User: The target, an ArsR family transcriptional regulator, has this sequence: MITDIDFFNVLSDETRRRMLSLLLTEDELSVCELCHAVDCAQPKVSRHLAKMRQSKLLAVRRDGVWMYYRINPQLPAWAFKIVQLMAQAGESTQLLVRDRNRLLSMPDRPVRETRPTAPTTVTPMQPRVAGNTATVFDAGVRLVR

The starting minibinder has this one: SLEELIKQFANIFKDFLENGKVDAKSFAKELGEIFAEMTGSSDDKKFEDAFYSILEKYKEKNQ

In silico complex, binder last:
């Protein structure tokens, strides 16, 4: 369980507050999505995420080769309410508006491999025919390793 | 200490007051309720007054 001291130490950093605001509006975000949204180098973002995970503010799950972070669903109600209040108070600031716009316009966002498919009666039986003609990152929904 | 945590958290929220998005009274009430819940206290007014005292000073400085 996160302590009150650890919680406030995590919130003392602006970049971590920005990432928390994004995670409130998104279900889960990958490291690359967070790096792009807050316009920050991956080594620094990874260090922030590690700190938030170690304090139990965030939870992480693996989906294929991607790591996805979310606000820990086990957070005490007081901690969650503070995160909500912070995000609500900053919602219209230039910085948070910019972060959200960068995320929404990000090219080539990761595809969730384990996300349940829509209830469809058709399974694609065709090989990756034309899919490989576009080795572009975005065309690689089923990326070759 | 709890008093130091109240000051740290009020300091985080001062920038939002400077942007004019929420008034100090509304912030103090919400923060007071949260801190009462966090500490298991029934005296949310105590926390509200502490937050308001700090946040009001930022509002006056921006006037």
């Amino acid at each position: 369980m996160i302590t009150d001291i650890d919680f406030f130490n995590v919130l003392s950093d602006e970049t971590r507050r920005r990432m928390l605001s994004l995670l409130l509006t998104e279900d889960e975000l990958s490291v690359c999505e967070l790096c792009h949204a807050v316009d920050c180098a991956q080594p620094k973002v990874s260090r922030h995420l590690a700190k938030m995970r170690q304090s139990k503010l965030l939870a992480v799950r693996r989906d294929g080769v991607w790591m996805y972070y979310r606000i820990n669903p086990q957070l005490p109600a007081w901690a969650f309410k503070i995160v909500q209040l912070m995000a609500q108070a900053g919602e219209s600031t230039q910085l948070l508006v910019r972060d959200r716009n960068r995320l929404l316009s990000m090219p080539d966002r990761p595809v969730r491999e384990t996300r349940p498919t829509a209830p469809t009666t058709v399974t694609p039986m065709q090989p990756r025919v034309a899919g490989n003609t576009a080795t572009v990152f975005d065309a690689g929904v089923r990326l070759v390793r | 200490s709890l008093e130091e945590l109240i000051k740290q958290f009020a300091n985080i929220f001062k920038d939002f007051l400077e942007n004019g998005k929420v008034d100090a009274k509304s912030f103090a009430k919400e923060l007071g309720e949260i801190f009462a819940e966090m500490t298991g206290s029934s005296d949310d007014k105590k926390f509200e007054d502490a937050f308001y005292s700090i946040l009001e000073k930022y509002k006056e400085k921006n006037q």

Where do they meet?

Model: Two binder helices cover a largely hydrophobic, helical site. The first lies against target Phe8, Leu11 and a stretch from Ile82 to Thr93, the second mainly against target Trp78, Lys81, Ile82 and Leu85. Every structure and binding outcome here comes from computation, not experiment.

User: Classify the effect of the binder swaps I12R and M38F on binding as increased, decreased or unchanged.

Model: Predicted binding is greatly decreased. Binder Ile12 rests against target Leu11 and Arg17, and binder Met38 against target Trp78, but the variant cannot be placed reliably. Charge repulsion from target Arg17 or crowding by the rigid new ring could be responsible.

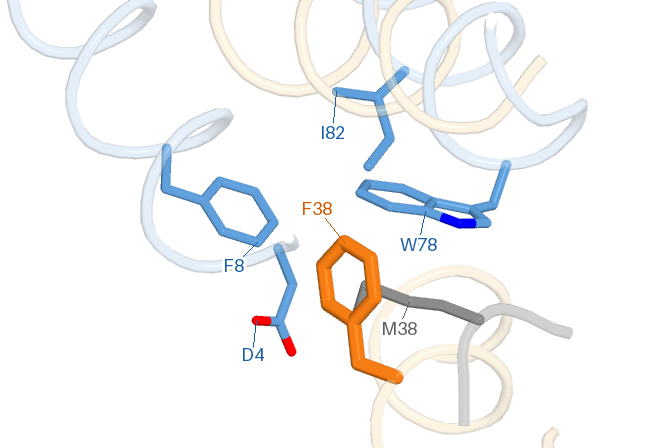
M38F, overlaid on the earlier pose, with the old side chain gray, the new one orange, and target Asp4, Phe8, Trp78 and Ile82 blue. Each close-up shows one of several predicted models, with close polar atoms joined by dashes; some don't hold up in repeat predictions, and the text doesn't count them.

User: Should I expect F9I with I34M to leave binding intact, or change it?

Model: Expect a large change for the worse. Binder Phe9 and Ile34 both touch target Ile82, and without them no dependable pose emerges. Reshaping both may spoil that shared packing, although the replacements are hydrophobic.

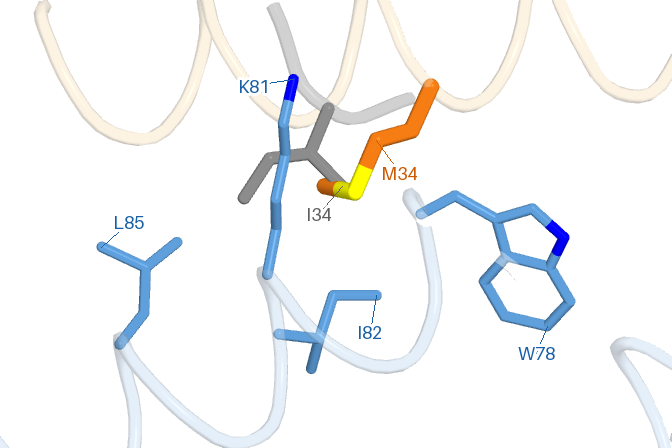
I34M beside target Trp78, Lys81, Ile82 and Leu85.

User: Does F27S make this a better binder?

Model: No, a worse one in the prediction. Binder Phe27 covers target Leu85 and Ala89, whereas small, polar serine holds no lasting contact. Binder Ile12 also loses target Leu11.

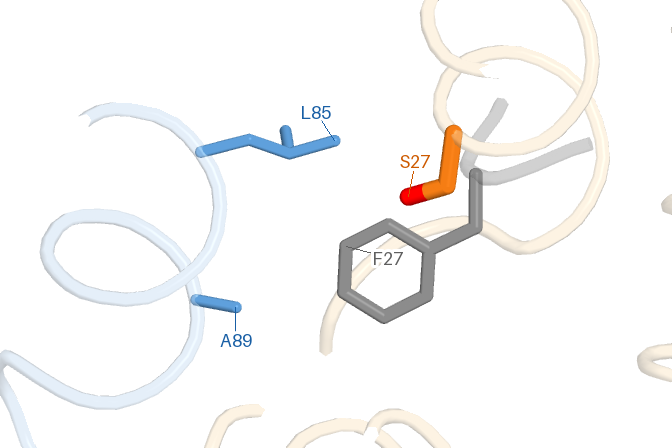
F27S beside target Leu85 and Ala89.

User: How would you classify the effect of L5V?

Model: Computed binding is decreased. Both side chains touch target Phe8, but the shorter valine may cover its ring less well.

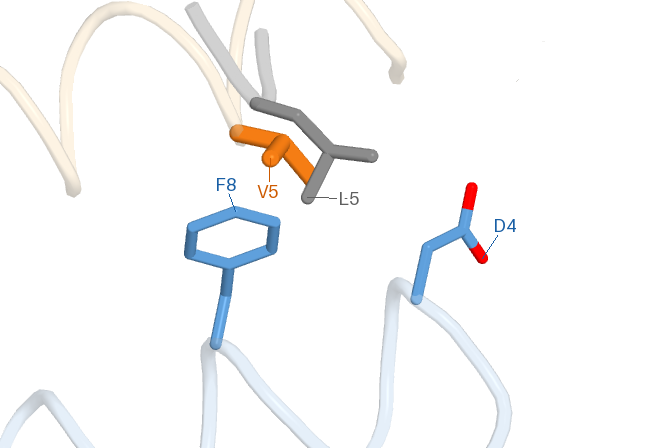
L5V near target Asp4 and Phe8.

User: Should F9L with L17V leave binding intact, or change it?

Model: Expect a large change for the better, so both enter the working design. Binder Leu9 keeps the contacts with target Phe8 and Ile82, while position 17 has no stable partner before or after. Binder Glu37 gains target Trp78, and binder Met38 gains target Asp4. Leucine may let the helices settle more snugly, but neither swap is tested alone.

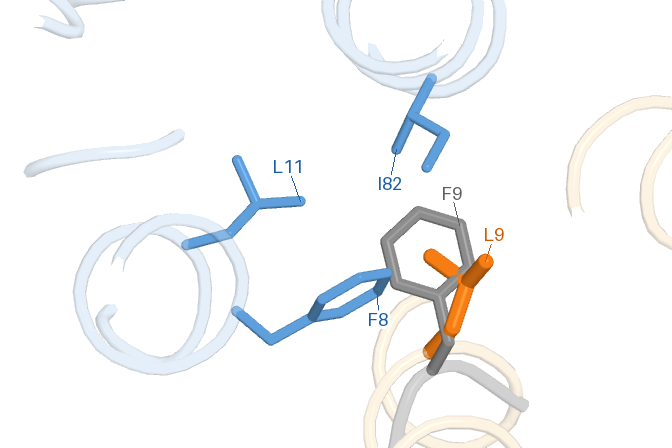
F9L among target Phe8, Leu11 and Ile82.

User: Does E30K make a better binder?

Model: No, it is predicted to be far worse. Either side chain lies against target Leu85, so the contacts do not explain the drop.

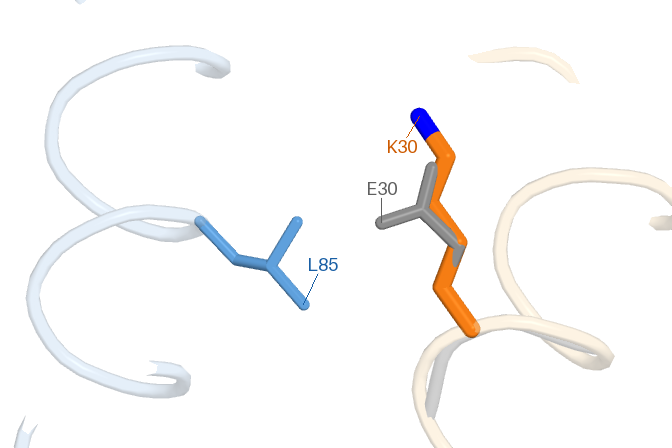
E30K beside target Leu85.

User: Is binding increased, decreased or unchanged by D43L?

Model: Sharply decreased, as modelled. Neither residue at this binder loop position holds a target contact, yet binder Ile12 loses target Arg17. The effect may be indirect, perhaps through the loop's shape.

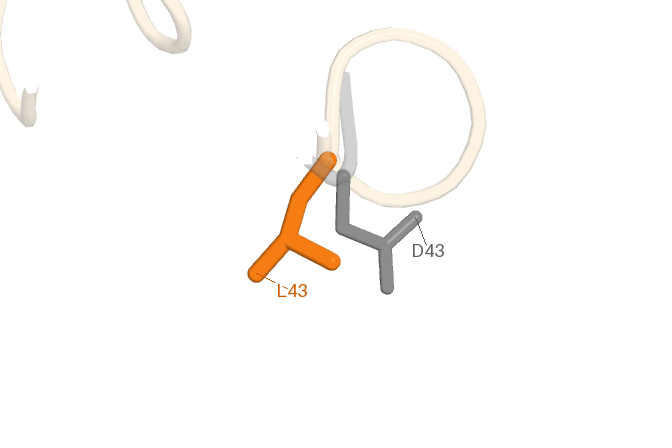
D43L, with no target residue near enough to draw.

User: Should I expect F27L to change binding?

Model: Yes, for the better in the prediction, and it joins the working design. Leucine touches target Leu85 just as phenylalanine does. Given the serine result, this position seems to need hydrophobic bulk but no aromatic ring.

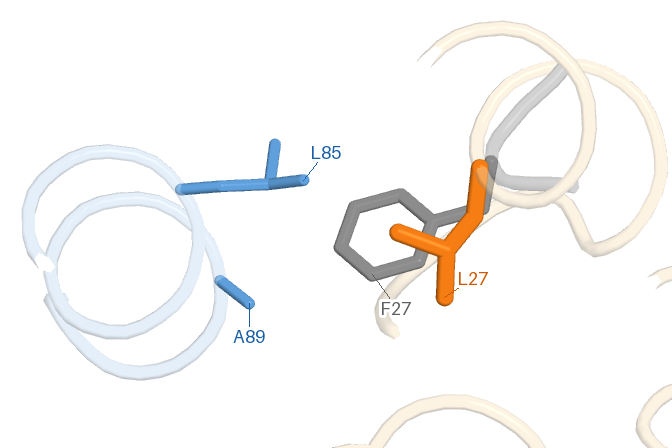
F27L beside target Leu85 and Ala89.

User: Do L9E and E37N make a better binder?

Model: No, a much worse one is predicted. Binder Glu9 puts a charge against hydrophobic target Phe8 and Ile82, where leucine is at home. Binder Asn37 gives up both target Trp78 and the salt bridge to target Lys81. Either change could be costly.

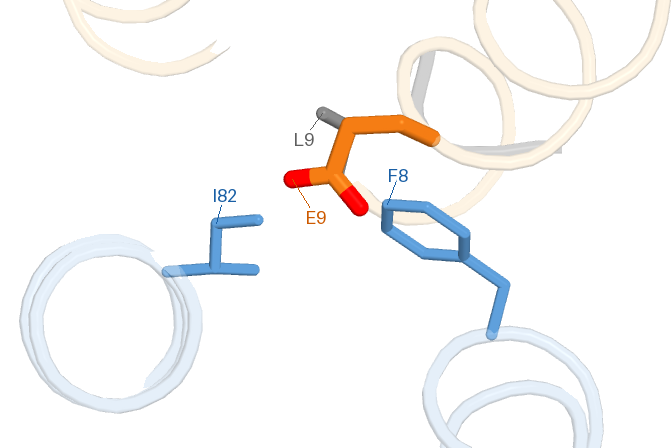
L9E beside target Phe8 and Ile82.

User: Classify the effect of L9K with E37S.

Model: Predicted binding is greatly decreased. Binder Lys9 keeps target Phe8 but loses Ile82, and binder Ser37 holds neither target Trp78 nor Lys81. The binder shifts, with its Leu5 and Met38 leaving target Phe8. As in the previous round, a charge in an oily patch and a missing salt bridge are inseparable suspects.

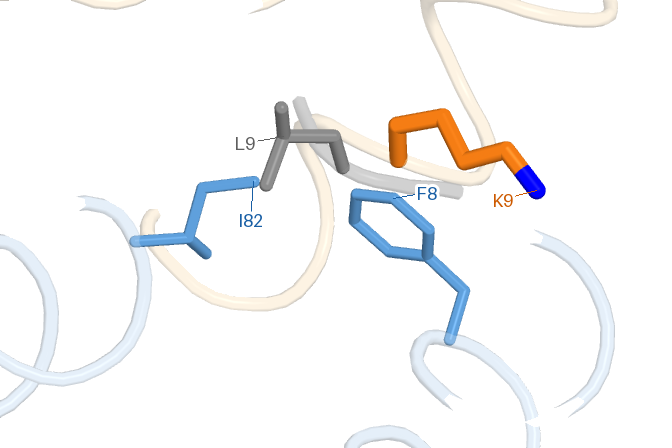
L9K with target Phe8 and Ile82.

User: Will I34K leave binding intact, or change it?

Model: Expect it to become far worse. Binder Ile34 nestles among target Trp78, Lys81 and Ile82, and the lysine variant has no trustworthy pose. Burying a positive charge beside target Lys81 is probably unfavorable.

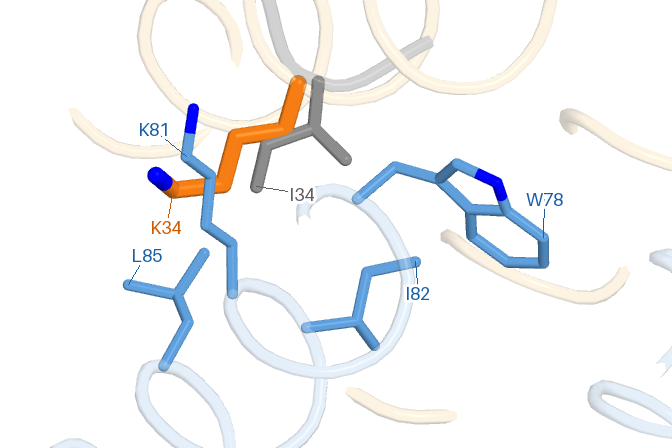
I34K, overlaid on the earlier pose, with target Trp78, Lys81, Ile82 and Leu85.

User: Do Q8I and M38R improve the binder?

Model: No, the modelled binding is worse. Binder Ile8 firms up a glancing contact with target Phe8. Binder Arg38 keeps target Trp78 and trades Phe8 for a salt bridge with target Asp4. Binder Leu5 and Ile12 gain contacts too, but binder Phe16 loses target Thr93. The gains apparently fail to repay the losses.

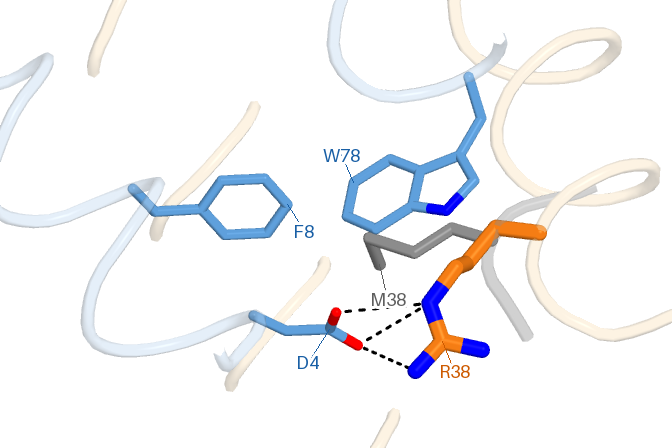
M38R among target Asp4, Phe8 and Trp78.

User: Does L27R increase binding, decrease it or leave it unchanged?

Model: It greatly decreases predicted binding. Leucine sits against target Leu85, while arginine only grazes Leu85 and Ala89, again suggesting that this position needs a hydrophobic side chain.

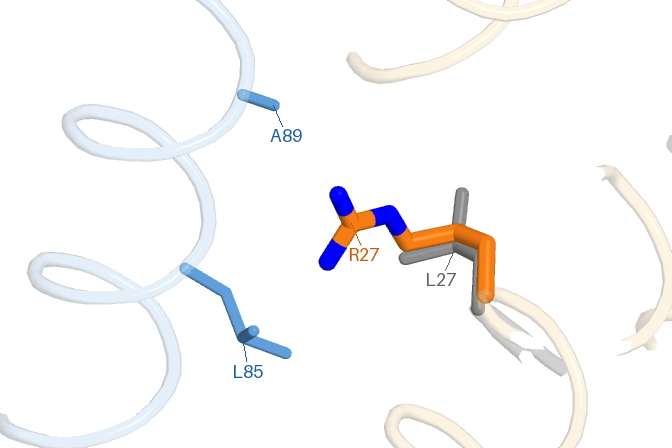
L27R near target Leu85 and Ala89.

User: Should I expect F16Y with E30M to leave binding intact?

Model: No, expect a change for the worse. Binder Tyr16 retains target Ala89, Gly90 and Thr93, and binder Met30 retains target Leu85. These unchanged contacts offer no explanation.

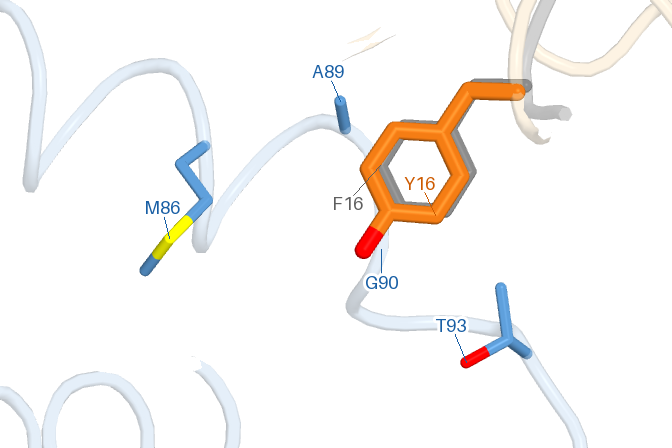
F16Y beside target Met86, Ala89, Gly90 and Thr93.

User: Does K21A make a better binder?

Model: No, it is predicted to be about the same, and is not kept. Binder Lys21, in a loop, only brushes target Ala89 and Ser92, and alanine still brushes Ala89, so the lysine seems dispensable. Binder Gln8 gains target Phe8 without evident benefit.

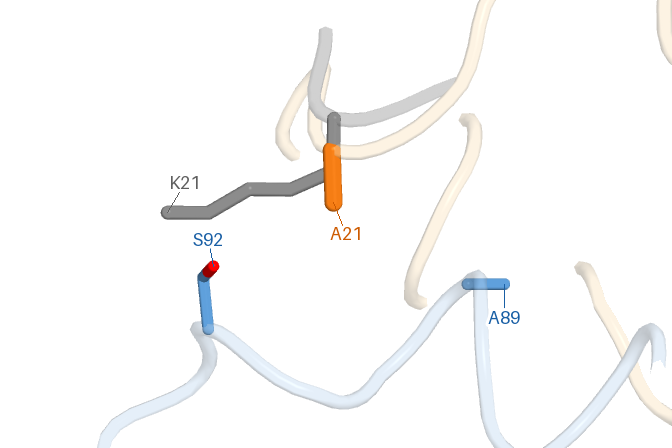
K21A near target Ala89 and Ser92.

User: Classify the effect of L2E with K21L.

Model: Computed binding is increased, and the working design takes both. Binder position 2 has no stable target contact either way. Binder Leu21 skims target Ala89 and now Thr93 instead of Ser92, while binder Ile12 gains target Phe8. A subtle repacking may help, but neither swap can claim the credit.

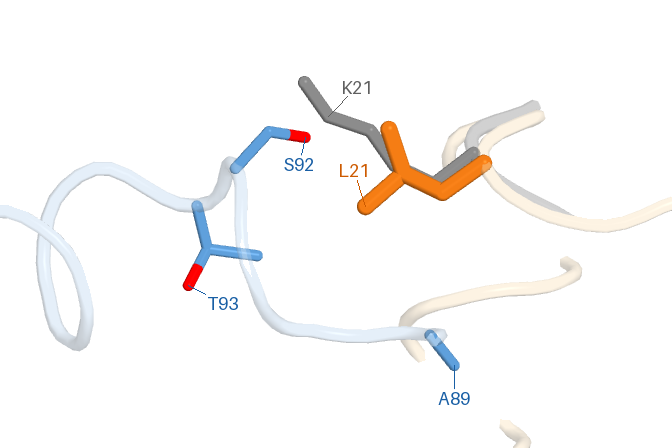
K21L near target Ala89, Ser92 and Thr93.

User: Should F16Y with E30K leave binding intact, or change it?

Model: Expect it roughly intact, and the working design stays as it is. Binder Tyr16 keeps target Ala89, Gly90 and Thr93, and binder Lys30 keeps target Leu85, though binder Ile12 loses target Phe8. Since E30K alone fares far worse in an earlier design, its effect seems to depend on the surrounding sequence.

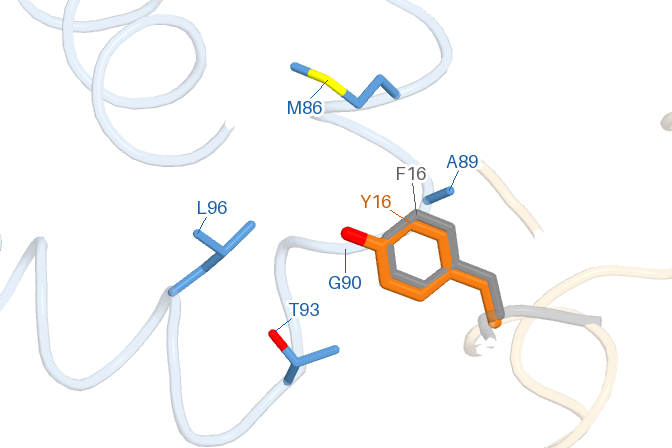
F16Y with target Met86, Ala89, Gly90, Thr93 and Leu96.

User: Does I34M alone make a better binder?

Model: No, a far worse one by prediction. Methionine keeps target Lys81 and Ile82 but exchanges Trp78 for Leu85. Isoleucine's compact, branched shape may matter as well as its hydrophobicity.

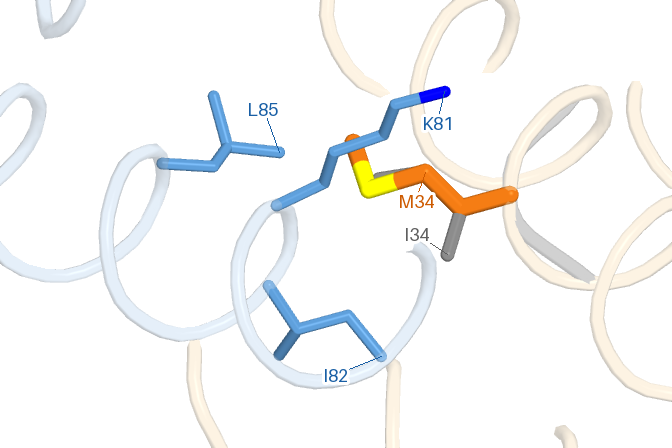
I34M, with the old binder overlaid on the new pose, beside target Lys81, Ile82 and Leu85.

User: Is binding increased, decreased or unchanged by Q8M?

Model: Essentially unchanged, as modelled, so the swap is not kept. Methionine preserves glutamine's contact with target Phe8 and adds target Ile5, apparently to little effect.

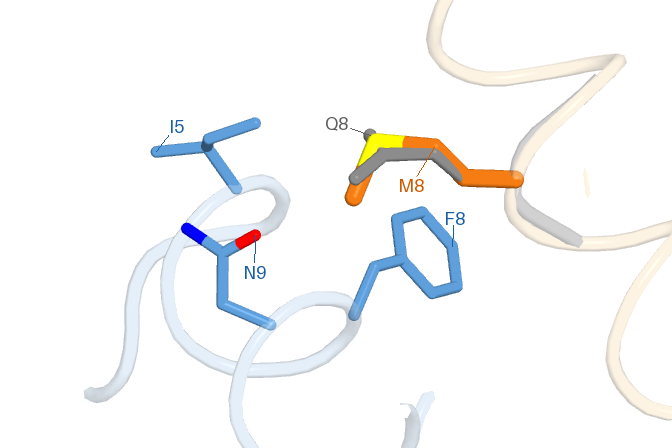
Q8M, with the old binder overlaid on the new pose, near target Ile5, Phe8 and Asn9.

User: Which design comes out best?

Model: The one carrying L2E, F9L, L17V, K21L and F27L, predicted to bind far better than the start, with a confidently modelled interface: SEEELIKQLANIFKDFVENGLVDAKSLAKELGEIFAEMTGSSDDKKFEDAFYSILEKYKEKNQ

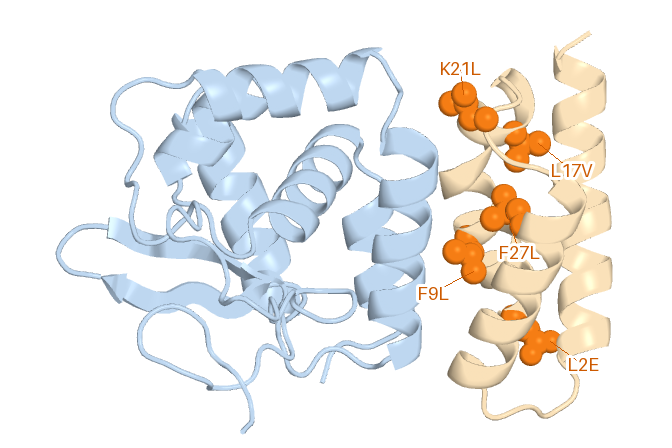
The final complex, with the target pale blue, the binder pale orange and the changed side chains as orange spheres.

User: What does this target want from a binder?

Model: The predictions favor a closely fitted hydrophobic face. On the first helix, binder Leu5, Leu9 and Ile12 gather around target Phe8, while binder Phe13 and Phe16 cover the target from Leu85 to Thr93. On the second, binder Leu27 and Leu31 meet target Leu85, and binder Ile34 and Met38 meet target Trp78. Binder Glu37 adds a salt bridge to target Lys81, though its worth is never isolated.

Single swaps favor leucine over valine at binder position 5, leucine over phenylalanine at 27, and isoleucine over methionine at 34. The predictions argue against serine or arginine at 27, lysine at 34, leucine in place of loop Asp43 and, from paired swaps only, a charge at 9. They appear to reward the fit of each side chain more than added contacts.